# Designing a nanobody against a DUF1987 domain-containing protein

The target is a DUF1987 domain-containing protein from the Bacteroidota/Chlorobiota group: MSEDLKIDGTEDSPTIELNAERGEIVISGRSLPEDAFSFYAPVMNWISSYISSPKSESVFIFKLEYFNTASAKQIFKIVGMANDLSKTHKVSVKWYYDEGDRDMLSSGERFSKLTNLPFEYIQN

The starting nanobody, numbered sequentially along its chain, is: QVQLQESGGGLVQPGGSLRLSCAASGDISSIVYIGWYRQSPGKQRELVATITSGGRTGHVYSVKGRFTISRENAKNAWYLQMNSLKPEDTGVYYCHANLYGDRNSWGQGTQVTVSS

Here is the predicted structure of the unmutated complex.
């Protein structure tokens, strides 16, 4: 079983909290890393390991204030991994957005349309 | 291909400090991130800390605030500074490189023993 991992955020990179014991994957803050592939690579590796022996229920939580196009590609990969897991286990997504932030809400809706995952949209 | 060589392990009292070093050679530009893993007696090898090529670090909760991963670019070397060591930190510590193409390279490991 994977141990819980935290990557501390900065002004331009998100905080990542990966909790195997609770089946929770939390990505929060702003995602503007110089190299999104490299930033998210350890996160992808952790999630792949988690999925090989997952909890019966998993929740993917996105509390993003902003993310750039390169990060969107990585977020989409994470959502795809959650979608694949949902074929055999209970998986849901909690997508947070600020009041009036139609772009963030719309981004969550676009990701949701490409999956069979239940998304819960939560206004901050 | 990338070769990794660890050093800096040893015997230390609880509360003590050690600094592990990982020297890399070969195709350094292929490294996506470096990780330190540990294998405690009777357990599977588990992640301890990561650092990406861009310098972003992650630590597992059991070592957060006590261990710090870092890089010295001029030497192609990575470090794990281990402070406030506890007996449960005892194990073999491995340097790991994740490479482009989802390939991985591992060092031979260095023993860390925390005992009074």
């Amino acid at each position: 079983m994977s141990e819980d991992l935290k990557i501390d955020g900065t002004e331009d990179s998100p905080t990542i909290e990966l909790n195997a014991e609770r089946g929770e994957i939390v990505i929060s803050g702003r995602s503007l890393p110089e190299d999104a592939f490299s930033f998210y690579a350890p996160v992808m590796n952790w999630i792949s390991s988690y999925i090989s022996s997952p909890k019966s229920e998993s929740v993917f939580i996105f509390k993003l204030e902003y993310f750039n196009t390169a990060s969107a590609k990585q977020i989409f990969k994470i959502v795809g991994m959650a979608n694949d897991l949902s074929k055999t286990h209970k998986v849901s997504v909690k997508w947070y957005y600020d009041e009036g932030d139609r772009d963030m809400l719309s981004s969550g809706e676009r990701f949701s349309k490409l999956t069979n995952l239940p998304f819960e949209y939560i206004q901050n | 291909q990338v070769q990794l060589q660890e050093s800096g392990g040893g015997l230390v009292q609880p509360g003590g400090s050690l600094r592990l070093s990982c020297a890399a050679s070969g195709d350094i530009s292929s490294i996506v991130y470096i990780g330190w893993y540990r294998q405690s007696p009777g357990k599977q090898r588990e992640l301890v800390a990561t650092i990406t090529s861009g310098g972003r670090t992650g630590h597992v909760y059991s070592v957060k605030g006590r261990f710090t991963i870092s890089r010295e670019n001029a030497k192609n070397a990575w470090y794990l500074q281990m402070n406030s060591l506890k007996p449960e930190d005892t194990g073999v510590y491995y340097c790991h490189a994740n490479l482009y193409g989802d390939r991985n390279s591992w060092g031979q490991g260095t023993q860390v023993t925390v005992s009074s």

All structures here are computer models, and every effect on binding is predicted from them rather than measured.

## Aspartate in place of Gly58

Problem: The nanobody's Gly58, in CDR2, grazes a target strand at Leu5, Lys6 and Ile7. What happens with aspartate here?

Solution: Predicted affinity decreases sharply, and no reliable binding pose emerges. The neighboring nanobody residue, His59, forms a backbone hydrogen bond with target Lys6, so the chains may run too close for a side chain. The starting design remains the incumbent, the best so far.

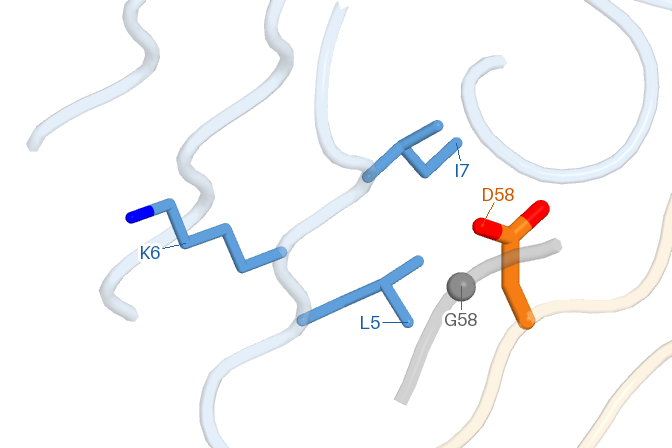
Aspartate in place of Gly58 near Leu5, Lys6 and Ile7, with old side chains in gray, new ones in orange and target residues in blue. Here and below, any dashes link polar atoms that lie close in one sampled model; the text follows the consensus of the predictions, so the two can differ.

## Phenylalanine in place of Thr50

Problem: Thr50, in CDR2, rests against Pro42 on a target helix. How does an aromatic ring compare?

Solution: The substitution is predicted to be tolerated, with no clear gain, so the incumbent stays. Phenylalanine keeps the Pro42 contact and reaches target Leu5 and Ile7, while the nanobody's Ser62 loses a backbone hydrogen bond to target Glu3. The gain and loss may cancel.

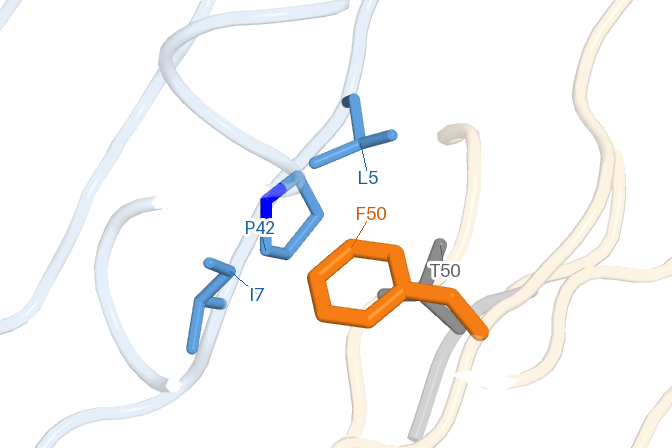
Phenylalanine in place of Thr50, with target Leu5, Ile7 and Pro42.

## Valine in place of Gly58

Problem: Gly58 skims target Leu5 and Ile7, both hydrophobic. Does valine suit them?

Solution: This candidate is predicted to be severely damaging and has no dependable pose. Since an uncharged residue also fares badly, crowding seems a likelier cause than charge.

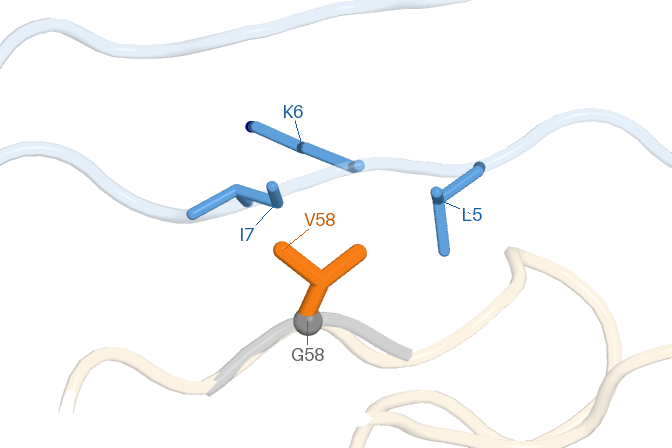
Valine in place of Gly58, overlaid on the earlier pose, with target Leu5, Lys6 and Ile7.

## Tryptophan in place of Tyr33

Problem: Tyr33, in CDR1, lies against Ala41 and Pro42 of the target helix. What does a larger ring system do?

Solution: Predicted affinity increases, and this candidate becomes the incumbent. Tryptophan retains both contacts and adds target Asn45. Its broad, flat indole probably covers more of the helix, where the short alanine and the proline ring offer accessible nonpolar surface.

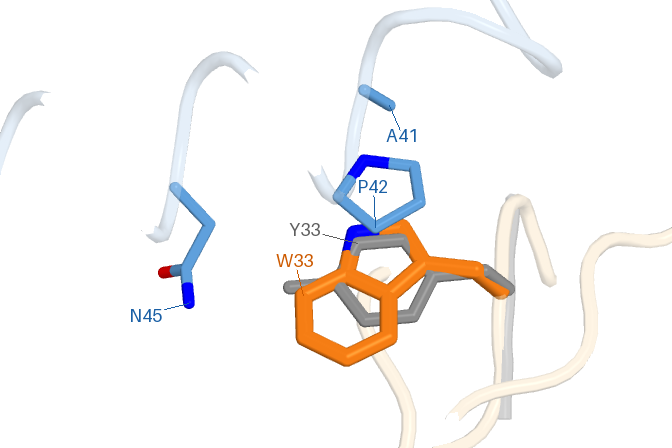
Tryptophan in place of Tyr33, with target Ala41, Pro42 and Asn45.

## Tyrosine in place of Gly58

Problem: Gly58 makes only light contact with target Leu5, Lys6 and Ile7. How does tyrosine fare along this strand?

Solution: Predicted affinity decreases steeply, with no trustworthy pose, and the candidate is dropped. The bulky ring would plausibly push the two backbones apart.

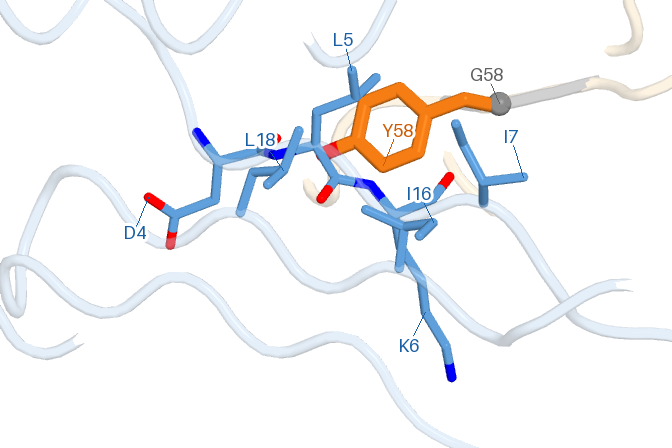
Tyrosine in place of Gly58, overlaid on the earlier pose, with target residues including Leu5, Lys6, Ile7 and Ile16.

## Arginine in place of Thr50

Problem: Thr50 touches target Pro42. What follows from a long, positively charged side chain?

Solution: Arginine is predicted to be highly damaging, and the complex cannot be modelled with confidence. The space that accepted phenylalanine is bordered by target Leu5, Ile7 and Pro42, likely a costly place to bury a charge.

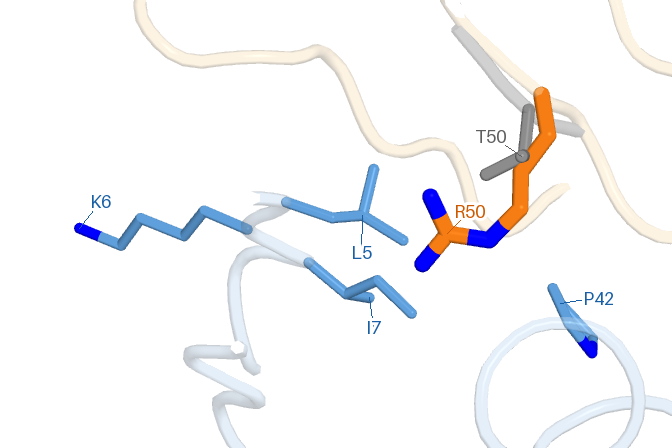
Arginine in place of Thr50, overlaid on the earlier pose, with target Leu5, Lys6, Ile7 and Pro42.

## Aspartate in place of Gly58, alongside Trp33

Problem: Gly58 still brushes target Leu5, Lys6 and Ile7. Does aspartate behave differently now that the nanobody carries Trp33?

Solution: Predicted affinity again decreases heavily, without a credible pose. A change over at the helix apparently makes no room beside the strand.

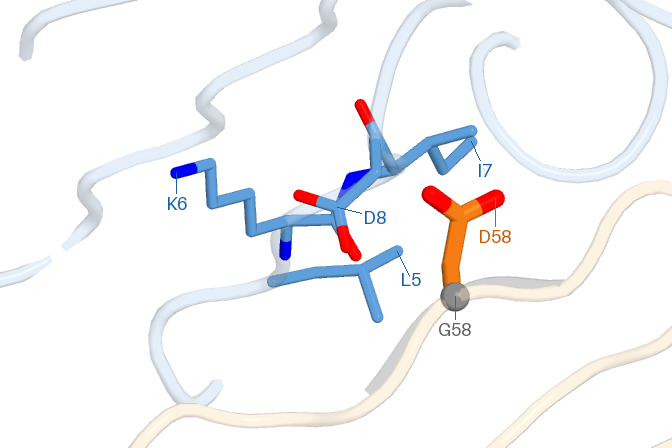
Aspartate in place of Gly58, overlaid on the earlier pose, with target Leu5, Lys6, Ile7 and Asp8.

## Methionine in place of Thr52

Problem: Thr52, in CDR2, sits against target Ser38 and Pro42. What is the effect of a longer, flexible methionine?

Solution: It is predicted to be very damaging and yields no reliable pose, so the incumbent stands. Threonine may already fill the space against the helix, and its hydroxyl could also help shape CDR2.

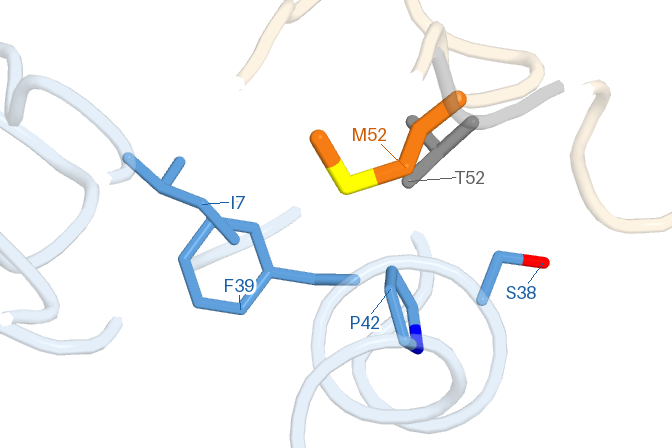
Methionine in place of Thr52, with target Ile7, Ser38, Phe39 and Pro42.

## Leucine in place of Ser53

Problem: Ser53, in CDR2, only just reaches target Ser38. How does leucine compare?

Solution: Leucine is predicted to be advantageous and joins Trp33 in the new incumbent. It packs against Ser38 and forms a hydrogen bond with it involving the backbone, as does the nanobody's Val32. Leucine's side chain cannot hydrogen bond, so its packing may help seat both loops against the helix.

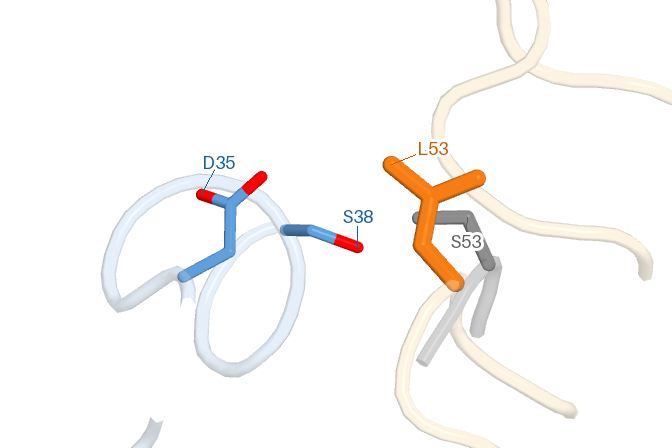
Leucine in place of Ser53, with target Asp35 and Ser38.

## Leucine in place of Thr52

Problem: In the incumbent, Thr52 contacts target Ser38, Phe39 and Pro42. Does leucine suit this position too?

Solution: Predicted affinity decreases greatly, and no convincing pose is found. Although these positions are adjacent, 52 already meets three helix residues and probably has less room to grow.

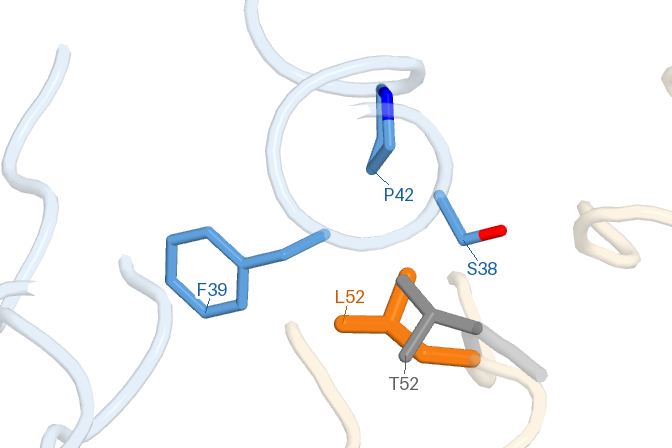
Leucine in place of Thr52, with target Ser38, Phe39 and Pro42.

## Tyrosine in place of Thr52

Problem: Thr52 nestles among target Ser38, Phe39 and Pro42. What about tyrosine, which offers both a ring and a hydroxyl?

Solution: The substitution is predicted to be strongly damaging, leaving the pose uncertain. All three replacements are larger than threonine, which suggests a size limit.

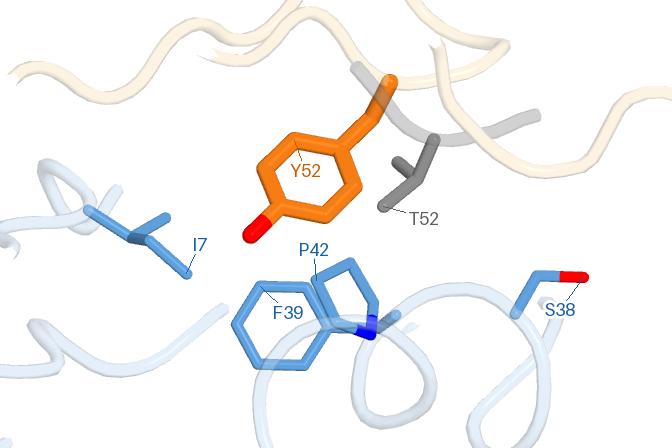
Tyrosine in place of Thr52, with target Ile7, Ser38, Phe39 and Pro42.

## Threonine in place of Asn98

Problem: Asn98, in CDR3, makes glancing contact with target Ala41. What does threonine do here?

Solution: Predicted affinity decreases drastically, with no dependable pose, and Asn98 stays. So faint a contact does not explain the loss, though asparagine may support the loop's shape.

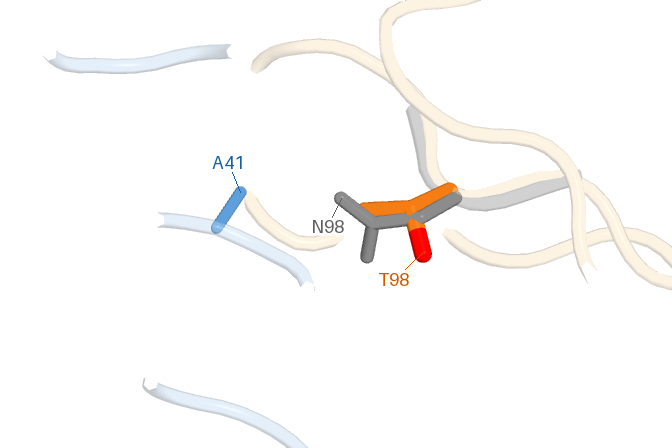
Threonine in place of Asn98, overlaid on the earlier pose, with target Ala41.

## Phenylalanine in place of Trp33

Problem: Trp33 covers target Ala41, Pro42 and Asn45. How does phenylalanine compare?

Solution: It is predicted to be markedly damaging, so tryptophan is kept. Phenylalanine touches the same three residues, which leaves the drop unexplained by contacts alone. Tryptophan's greater surface area may be its advantage over both single-ring residues.

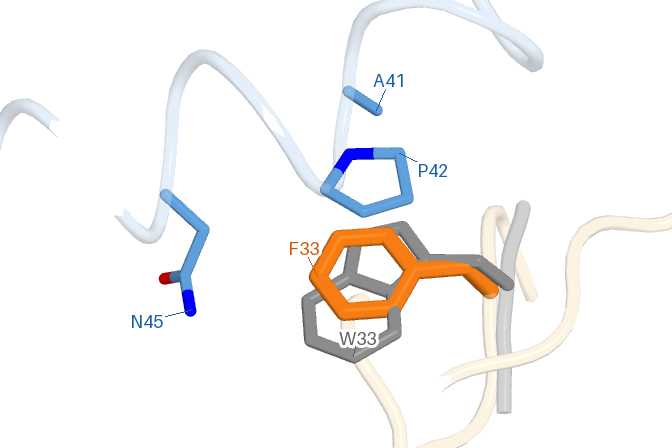
Phenylalanine in place of Trp33, with target Ala41, Pro42 and Asn45.

## Serine in place of Thr50

Problem: Thr50 leans on target Pro42. What happens with serine, which has the hydroxyl but lacks the methyl group?

Solution: Predicted affinity decreases sharply, and the pose is unreliable. With phenylalanine tolerated and both serine and arginine disfavored, this position seems to need some nonpolar bulk without a charge.

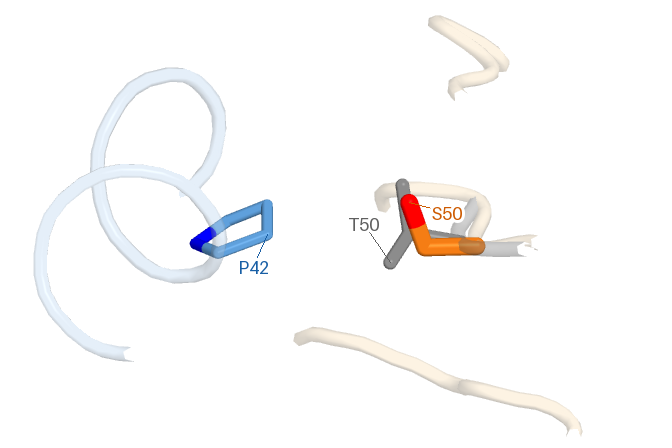
Serine in place of Thr50, overlaid on the earlier pose, with target Pro42.

## Aspartate in place of Gly58, alongside Trp33 and Leu53

Problem: Gly58 continues to skim target Leu5, Lys6 and Ile7. Does having Leu53 nearby alter the response to aspartate?

Solution: Aspartate is once more predicted to be severely damaging, with no trustworthy pose. The same result in three backgrounds points to a local constraint.

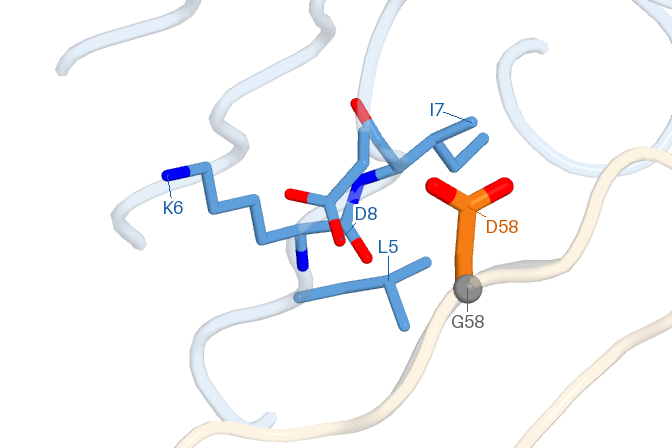
Aspartate in place of Gly58, overlaid on the earlier pose, with target Leu5, Lys6, Ile7 and Asp8.

## Valine in place of Asn98

Problem: Asn98 lightly touches target Ala41. How does nonpolar valine fare beside that methyl group?

Solution: Predicted affinity decreases steeply, and no credible pose results. The contacts again offer no explanation. Valine and threonine both branch next to the backbone and lack asparagine's amide, and either difference could disturb CDR3.

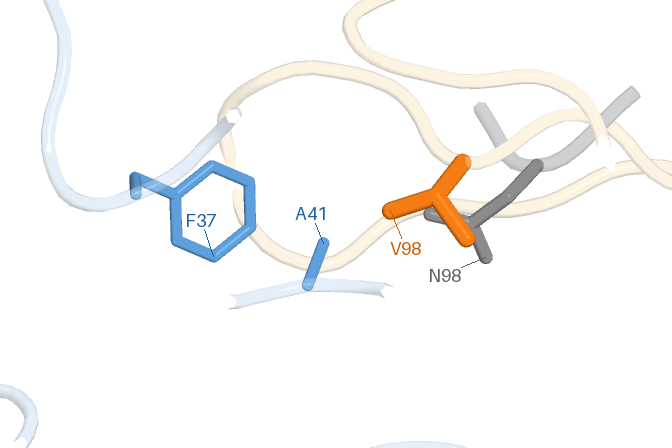
Valine in place of Asn98, with target Phe37 and Ala41.

## Serine in place of Gly58

Problem: Gly58 lies just within reach of target Leu5, Lys6 and Ile7. What does a side chain as small as serine do?

Solution: Even serine is predicted to be highly damaging, with no reliable pose, so the incumbent holds. Small, large, charged and nonpolar replacements all fare poorly. Either space is very tight or the backbone needs a conformation that glycine adopts most easily.

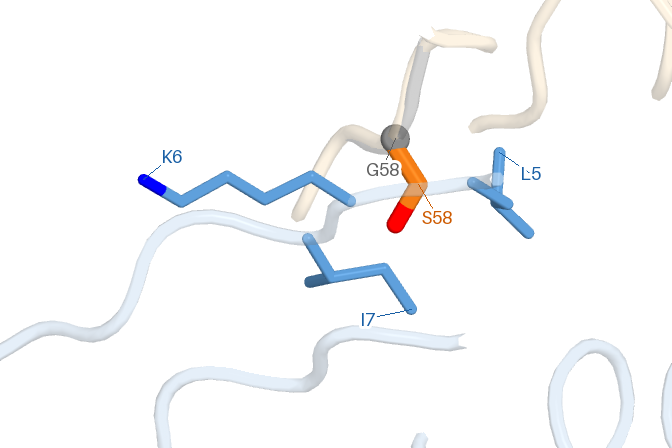
Serine in place of Gly58, overlaid on the earlier pose, with target Leu5, Lys6 and Ile7.

## Alanine in place of Arg56

Problem: Arg56, in CDR2, packs against target Thr10 and Phe39 and hydrogen bonds to target Ser13. What follows from trimming it to alanine?

Solution: Predicted affinity increases greatly, making this the incumbent. Alanine keeps only the Phe39 contact. The nanobody also loses Tyr37's hydrogen bond to target Asn45 and Val60's contact with target Asp4.

However, the nanobody's Thr57 gains two hydrogen bonds to target Asp8, one of them between backbones. Removing the long arginine probably lets CDR2 settle closer and extend its pairing along the target strand.

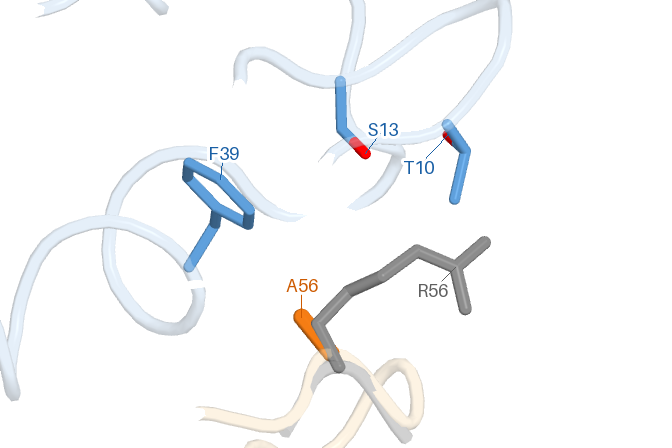
Alanine in place of Arg56, with target Thr10, Ser13 and Phe39.

## What this target wants

The best design carries Trp33, Leu53 and Ala56. It has a confidently modelled interface and far higher predicted affinity than the starting nanobody.

Its sequence is: QVQLQESGGGLVQPGGSLRLSCAASGDISSIVWIGWYRQSPGKQRELVATITLGGATGHVYSVKGRFTISRENAKNAWYLQMNSLKPEDTGVYYCHANLYGDRNSWGQGTQVTVSS

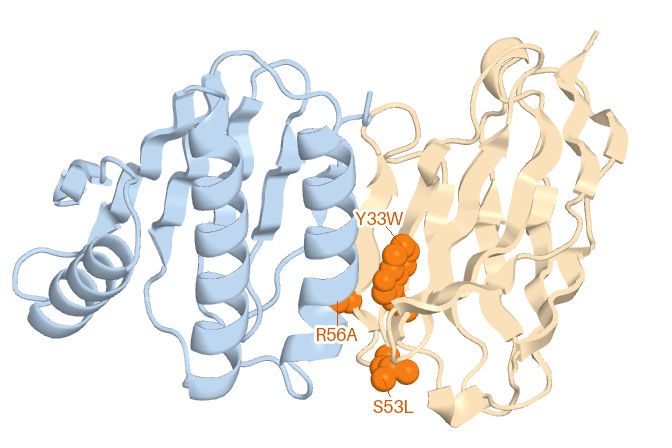
The final complex, with the target in pale blue, the nanobody in pale orange and the side chains that differ from the start as orange spheres.

On the target helix, the predictions favor broad aromatic cover from nanobody Trp33 over Ala41, Pro42 and Asn45, and hydrophobic Leu53 against Ser38. They also favor compact Thr52 and some nonpolar bulk at position 50, either threonine or phenylalanine. The nanobody's Val32 and Tyr100 pack against target Phe37, though neither was varied.

Along the target strand and its flanking loops, the predictions favor close backbone pairing: nanobody Thr57 with Asp8, His59 with Lys6, and Tyr61 with Asp4. A small alanine at 56 and glycine at 58 appear to permit that approach.

The predictions argue against replacing Gly58, enlarging Thr52, putting arginine or serine at 50, shrinking Trp33, or exchanging Asn98 for threonine or valine.